The starting design is a minibinder of 82 residues that lays two helices against large ribosomal subunit protein uL22 from Acholeplasma laidlawii.

Target: MEAKAIGKTIRIAPRKVRLVVDLIRGKNVKEAQAILMFTPRGASPVIAKVLDSAIANATHNLNLNPENLFVKEVWANESITMKRMLPRAKGSGHLIRKRTSHITVVVAERE

Starting design: QEKEYDLDEVMEELYKMRKYIEEAELSEEKIIKAVKIMVELYRYALDNGSVTDKQLKAIKKALYFIINGNDVDVDFKAILNQ

This is the structural model for those sequences.
Amino acid sequence: MEAKAIGKTIRIAPRKVRLVVDLIRGKNVKEAQAILMFTPRGASPVIAKVLDSAIANATHNLNLNPENLFVKEVWANESITMKRMLPRAKGSGHLIRKRTSHITVVVAERE
Amino acid sequence: QEKEYDLDEVMEELYKMRKYIEEAELSEEKIIKAVKIMVELYRYALDNGSVTDKQLKAIKKALYFIINGNDVDVDFKAILNQ
């Protein structure tokens, strides 16, 4: 049995998210949480929140033992690109092309 | 007598280490090695309740070598069982 959670439209580019998700793929959930805690990337706390939701879905909905859970799958897909062109936002402007991500975490019991 | 650090004190040191590796702008390979060291220290502190000053200093030394480009294979078991 497995459970998942999705973080939708996270304002972090998929490439930057993928750097961090690769660290936790295949790890038990306690180790994954520790990895995210100490990885100094902007995506780390967001991925940790999605992971915590997946764990809660597994424990609450499926009565799975959190001590046996591992990150079976985790990935980032591109979501919408935020294309707000501020007309002549002068001087300091970031022109508005911000990539966003859908982050999916799947946890499952180990055999 | 050698000072021991409880879990709260170890956590404070771990957050300092995280800030240090963030400011050092390490390559992905070095970040992976540094995070592995920090996770092992954290797990040890959870399992044992404390960490000796000797163990903490050895972990900090290993982190320093990673940051400064030394190619060091860290034997966490040897460091933590000193």
């Amino acid at each position: 049995m497995e459970a998942k959670a999705i973080g939708k439209t996270i304002r972090i580019a998929p490439r930057k998210v993928r750097l961090v998700v690769d660290l936790i793929r295949g790890k038990n959930v306690k180790e994954a949480q520790a990895i995210l805690m100490f990885t100094p990337r902007g995506a780390s706390p967001v991925i940790a929140k999605v992971l915590d939701s997946a764990i809660a879905n597994a424990t609450h909905n499926l009565n799975l033992n959190p001590e046996n859970l591992f990150v079976k799958e985790v990935w980032a897909n591109e979501s919408i690109t935020m294309k707000r062109m501020l007309p002549r936002a002068k001087g300091s402007g970031h022109l508005i092309r911000k990539r966003t991500s859908h982050i999916t975490v799947v946890v499952a019991e180990r055999e | 007598q050698e000072k021991e650090y409880d879990l709260d004190e170890v956590m404070e040191e771990l957050y300092k280490m995280r800030k240090y590796i963030e400011e050092a702008e390490l390559s992905e390979e070095k970040i992976i090695k540094a995070v592995k060291i920090m996770v092992e220290l954290y797990r040890y502190a959870l399992d044992n309740g404390s960490v000796t000053d000797k163990q903490l200093k050895a972990i900090k030394k290993a982190l320093y070598f990673i940051i400064n480009g030394n190619d060091v294979d860290v034997d966490f078991k040897a460091i933590l069982n000193q």

From the binder's first helix, M11, L14 and R18 meet target F38, Y15 lies against M37, and R18, I21 and E22 gather around P40. R18 also hydrogen-bonds to the backbone of M37. From the second helix, E28 and I32 reach target L19 and L23, while V35, M38, V39 and Y42 cover A34, I35, F38 and T39. Every structure and every change in binding here is a computer's prediction, not a measurement. Each round edits the best design so far, called the incumbent.

Round 1, E22->K/L26->Y/V35->A, underperforms badly in silico. Binder E22 rests on target P40, L26 grazes R41, and V35 touches I35 and T39. After a charge reversal, an added ring and a shortened side chain, no reliable pose emerges, and the three effects cannot be separated.

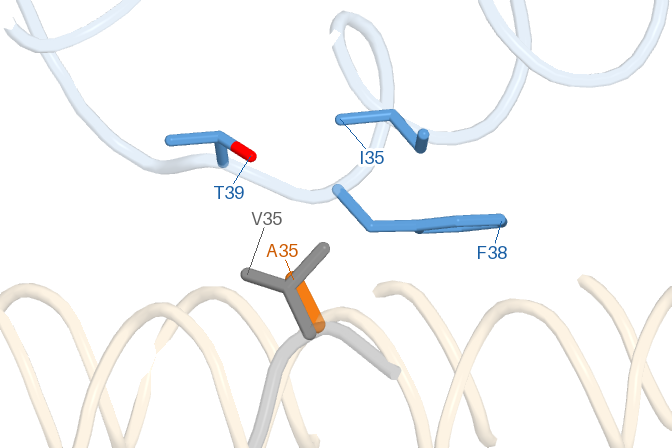
V35->A near target I35, F38 and T39, with the old side chain gray, the new one orange and target residues blue. The close-ups each come from a single predicted structure, whose polar contacts are dashed; the discussion ignores those that don't recur across predictions.

In round 2, M11->Q/Y15->L/V35->L is predicted to be damaging. Binder position 11 moves from target F38 to M37, position 15 does the reverse, and L35 trades target I35 for F38. Binder I21 and E28 also lose target P40 and L19, suggesting that the whole fit is disturbed.

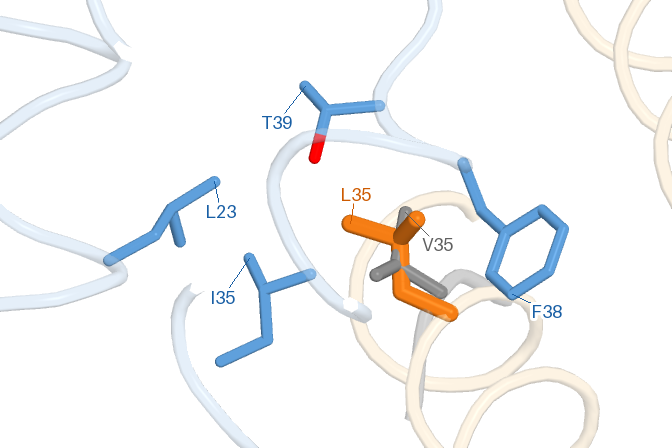
V35->L among target L23, I35, F38 and T39.

Round 3 brings E22->I/A45->F, which underperforms in silico. Binder E22 lies against target P40, whereas A45 has no regular partner. The variant cannot be placed with confidence, leaving either edit as a possible cause.

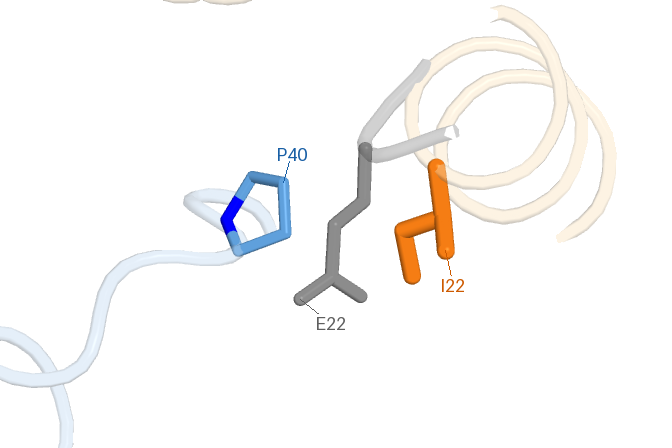
E22->I beside target P40.

E28->P, in round 4, is predicted to be tolerated. The binder gives up its packing against target L19, and the proline only brushes R41, so that packing seems dispensable here. With no gain, the starting design remains the incumbent.

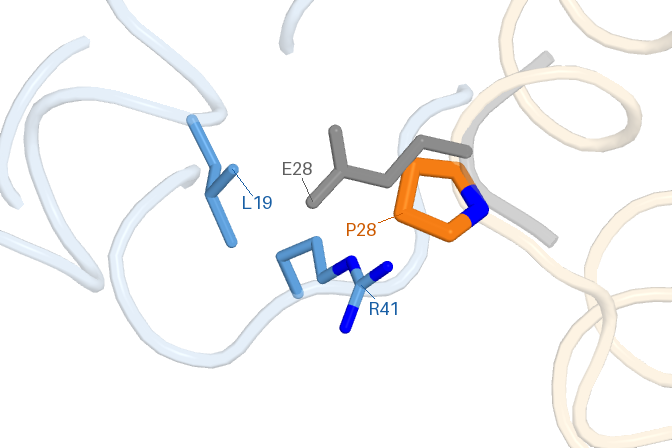
E28->P with target L19 and R41.

Round 5 tests R18->I, predicted to be severely damaging. The binder's arginine stretches along target F38 and P40 and hydrogen-bonds to the M37 backbone. Isoleucine has neither that reach nor a side-chain donor, which plausibly explains why no dependable pose remains.

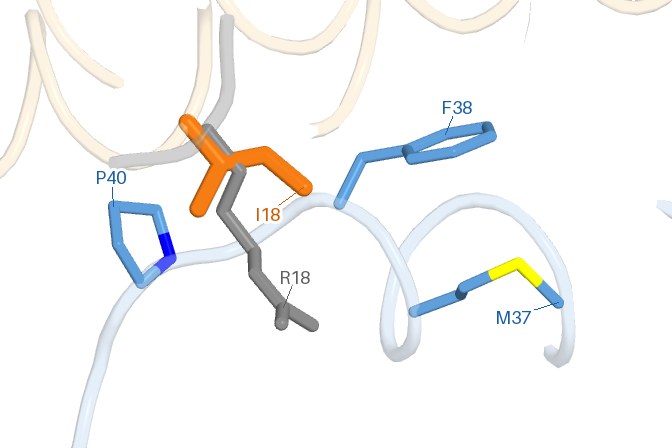
R18->I with target M37, F38 and P40.

In round 6, I21->F/V35->M underperforms heavily in silico. Both binder side chains grow, one facing target P40 and the other I35 and T39. Crowding is possible, but the placement is too uncertain to show it.

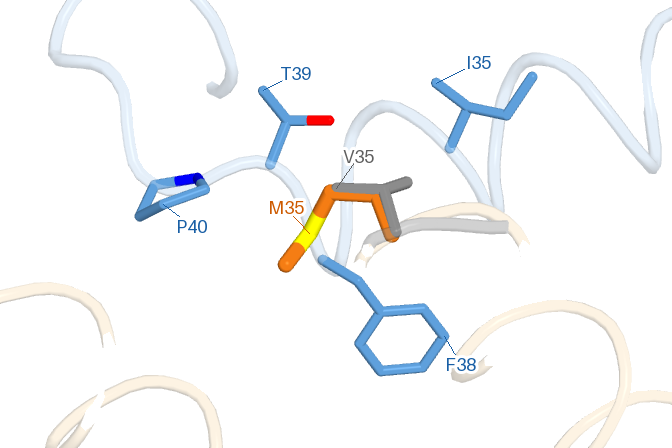
V35->M near target I35, F38, T39 and P40, with the variant laid onto the earlier design's pose.

Round 7, I21->V, outperforms the incumbent in silico. Binder position 21 touches target P40 both before and after, so the contacts do not explain the gain. A side chain one carbon smaller may simply sit more easily against the proline ring. V21 is carried forward.

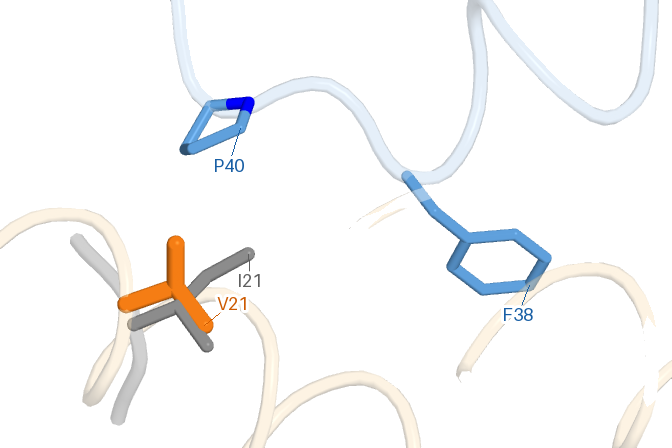
I21->V beside target F38 and P40.

For round 8, E28->R/M38->G is predicted to be highly damaging. The binder's charge reverses beside target L19, while glycine removes the side chain covering target F38 and tends to loosen a helix. Either could account for the lack of a credible pose.

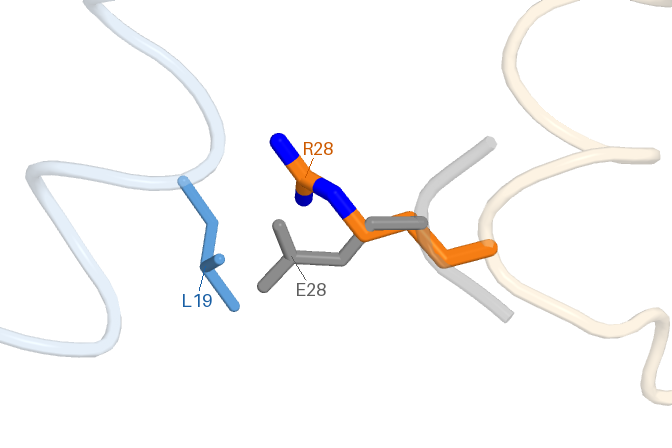
E28->R beside target L19.

M38->K, in round 9, underperforms by a wide margin in silico, again without a trustworthy pose. Lysine is about as long as the binder's methionine but ends in a charge. Since this edit stands alone, it suggests that target F38 needs a nonpolar partner here.

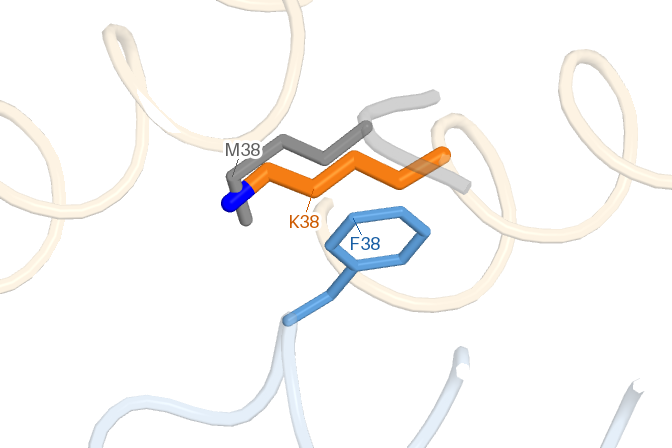
M38->K beside target F38.

Round 10 takes E22->I by itself, and it is predicted to be very damaging. Binder I22 still meets target P40, but V21 loses that contact and I31 picks it up. The branched side chain apparently shifts the packing around the proline. A hydrophobic neighbor is not automatically a better one.

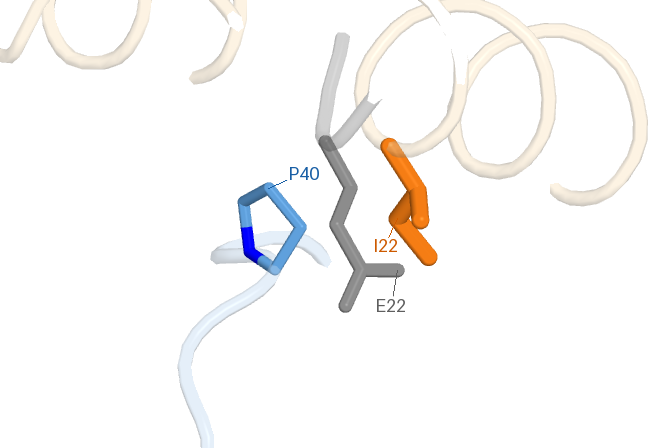
E22->I next to target P40.

In round 11, L14->M underperforms sharply in silico. Binder position 14 keeps its contact with target F38, and Y15 even settles against M37, so the contacts leave the loss unexplained. Leucine's compact shape may suit the ring better than flexible methionine.

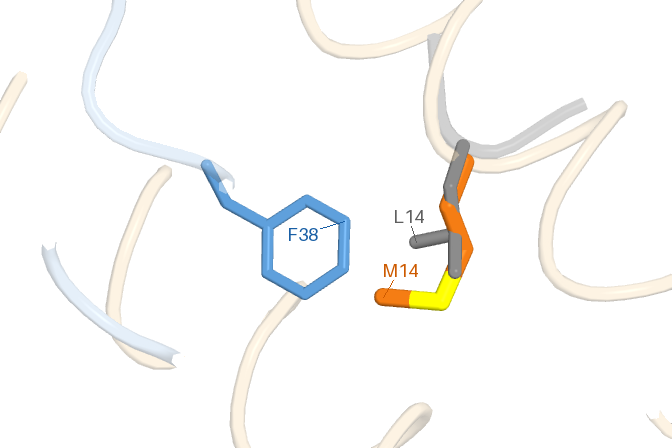
L14->M against target F38.

Round 12, V39->I/Y42->Q, is predicted to be strongly damaging. Binder V39 sits on target A34 and I35, and Y42 covers A34 and F38. The edits add bulk at one position and replace an aromatic ring with an amide at the other. No convincing pose survives to tell us which matters more.

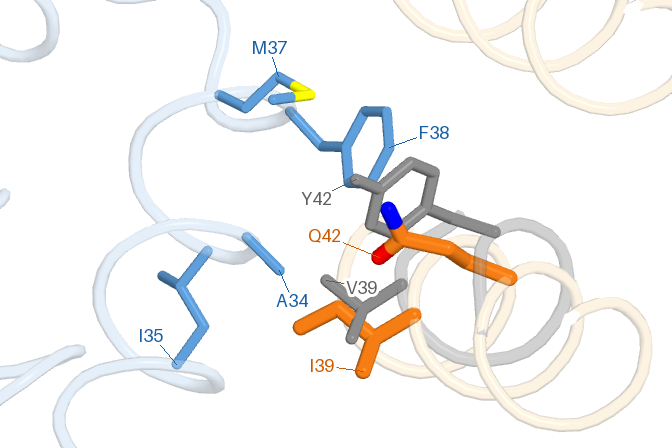
V39->I/Y42->Q with target A34, I35, M37 and F38.

With Y15->W/E28->D/I31->M, round 13 outperforms the incumbent in silico. Binder W15 packs against target M37, which the tyrosine only skims. D28 keeps target L19 and adds a salt bridge to R41, while M31 lies along T39, P40 and R41, where isoleucine makes little contact.

Elsewhere, binder R43 pairs with target E31, and M11 leaves F38. Fuller coverage and complementary charges probably both help, though no single edit can take the credit. All three are kept.

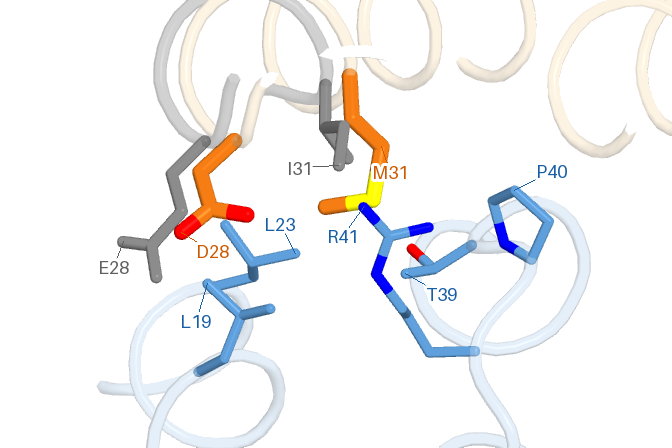
I31->M and E28->D with target L19, L23, T39, P40 and R41.

In round 14, V35->A/R43->M is predicted to be advantageous. Binder A35 retains target T39 but releases I35, and V39 now reaches F38, perhaps because the smaller side chain lets the helix settle closer. M43 replaces the salt bridge to target E31 with packing against K30 and E31, whose carbon chains can accommodate a methionine.

Both edits join the incumbent. V35->A also appears in round 1, a reminder that a group's outcome is no verdict on each member.

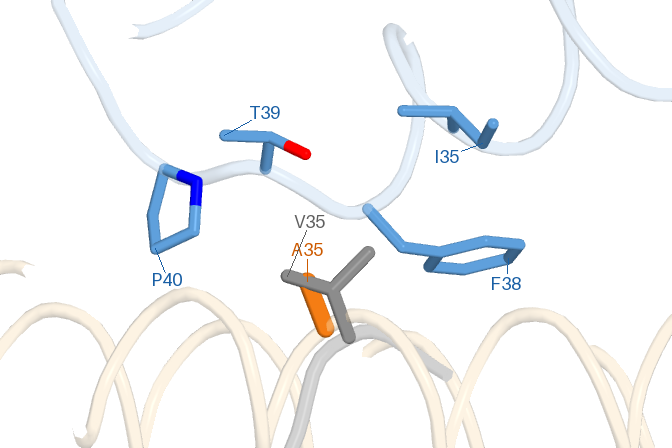
V35->A among target I35, F38, T39 and P40.

Round 15, L26->F/K30->N/V39->T, underperforms in silico. Binder position 26 keeps its backbone hydrogen bond to target R41, and position 30 has no stable partner either way. Binder T39 holds target A34 and I35 but loses F38, which M11 regains. A hydroxyl on this nonpolar patch is a likely cost, though the edit is not isolated.

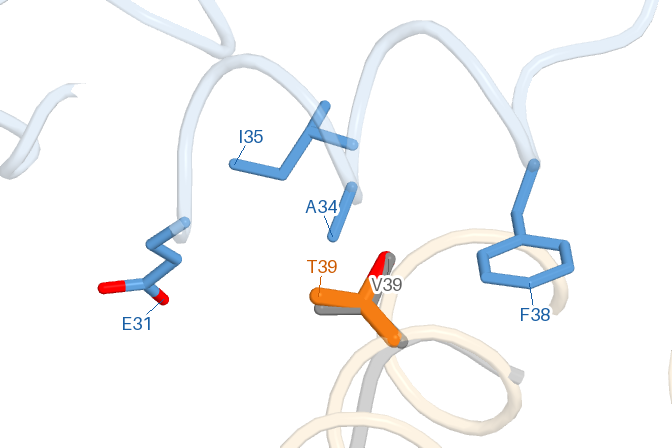
V39->T with target E31, A34, I35 and F38.

In round 16, M31->N/M43->D is predicted to be severely damaging. Binder M31 spans target T39 to R41, and M43 lies on K30 and E31. Their short, polar replacements make no lasting contact, and the binder adopts a different pose. Lost packing probably contributes, as may repulsion between binder D43 and target E31.

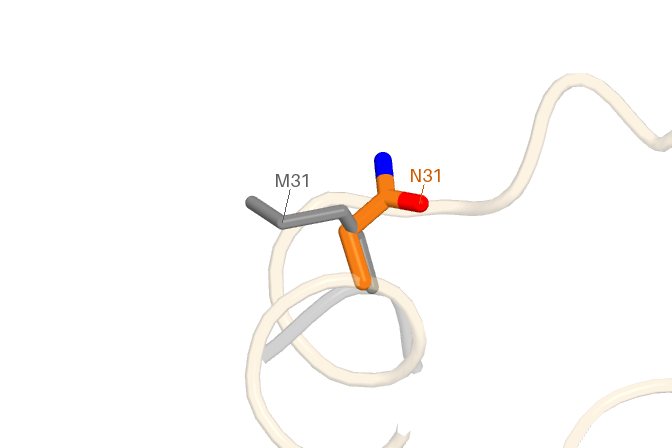
M31->N, with the old binder laid onto the new pose and no target residue close enough to be drawn.

The best design overall comes from round 14 and carries Y15->W/I21->V/E28->D/I31->M/V35->A/R43->M. It far outperforms the starting design in silico, and its interface is predicted with confidence.

Final design: QEKEYDLDEVMEELWKMRKYVEEAELSDEKMIKAAKIMVELYMYALDNGSVTDKQLKAIKKALYFIINGNDVDVDFKAILNQ

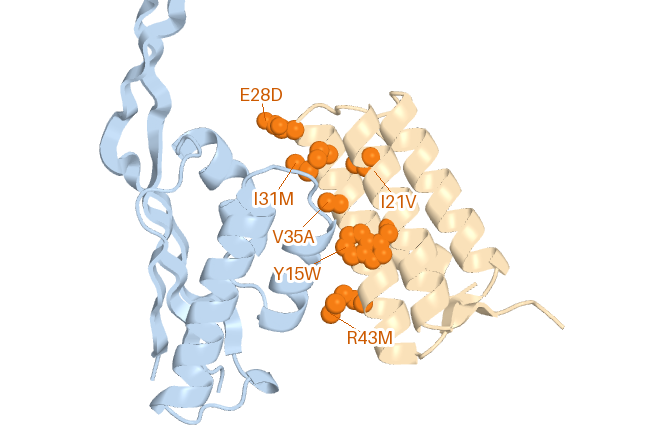
The whole final complex, with the target pale blue, the binder pale orange and side chains that differ from the start as orange spheres.

The predictions favor a binder that surrounds target F38 with nonpolar surfaces, supplied here by L14, M38, V39 and Y42, with R18 lying alongside and bonding to the target's M37 backbone. At the target loop from T39 to R41, they favor keeping binder E22, a small valine at 21 and the backbone hydrogen bond from L26.

Other favored choices are supported only in groups: an aromatic W15 on target M37, an acidic D28 for R41, a flexible M31 along the loop, a small A35 against T39 and M43 over K30 and E31. Binder I32 covers target L23 but is untested.

The predictions argue against a charge at binder position 38, isoleucine at 18 or 22, and methionine at 14. Less certainly, they disfavor extra bulk at 21 and 35, and polar replacements for the packing side chains at 31, 39, 42 and 43.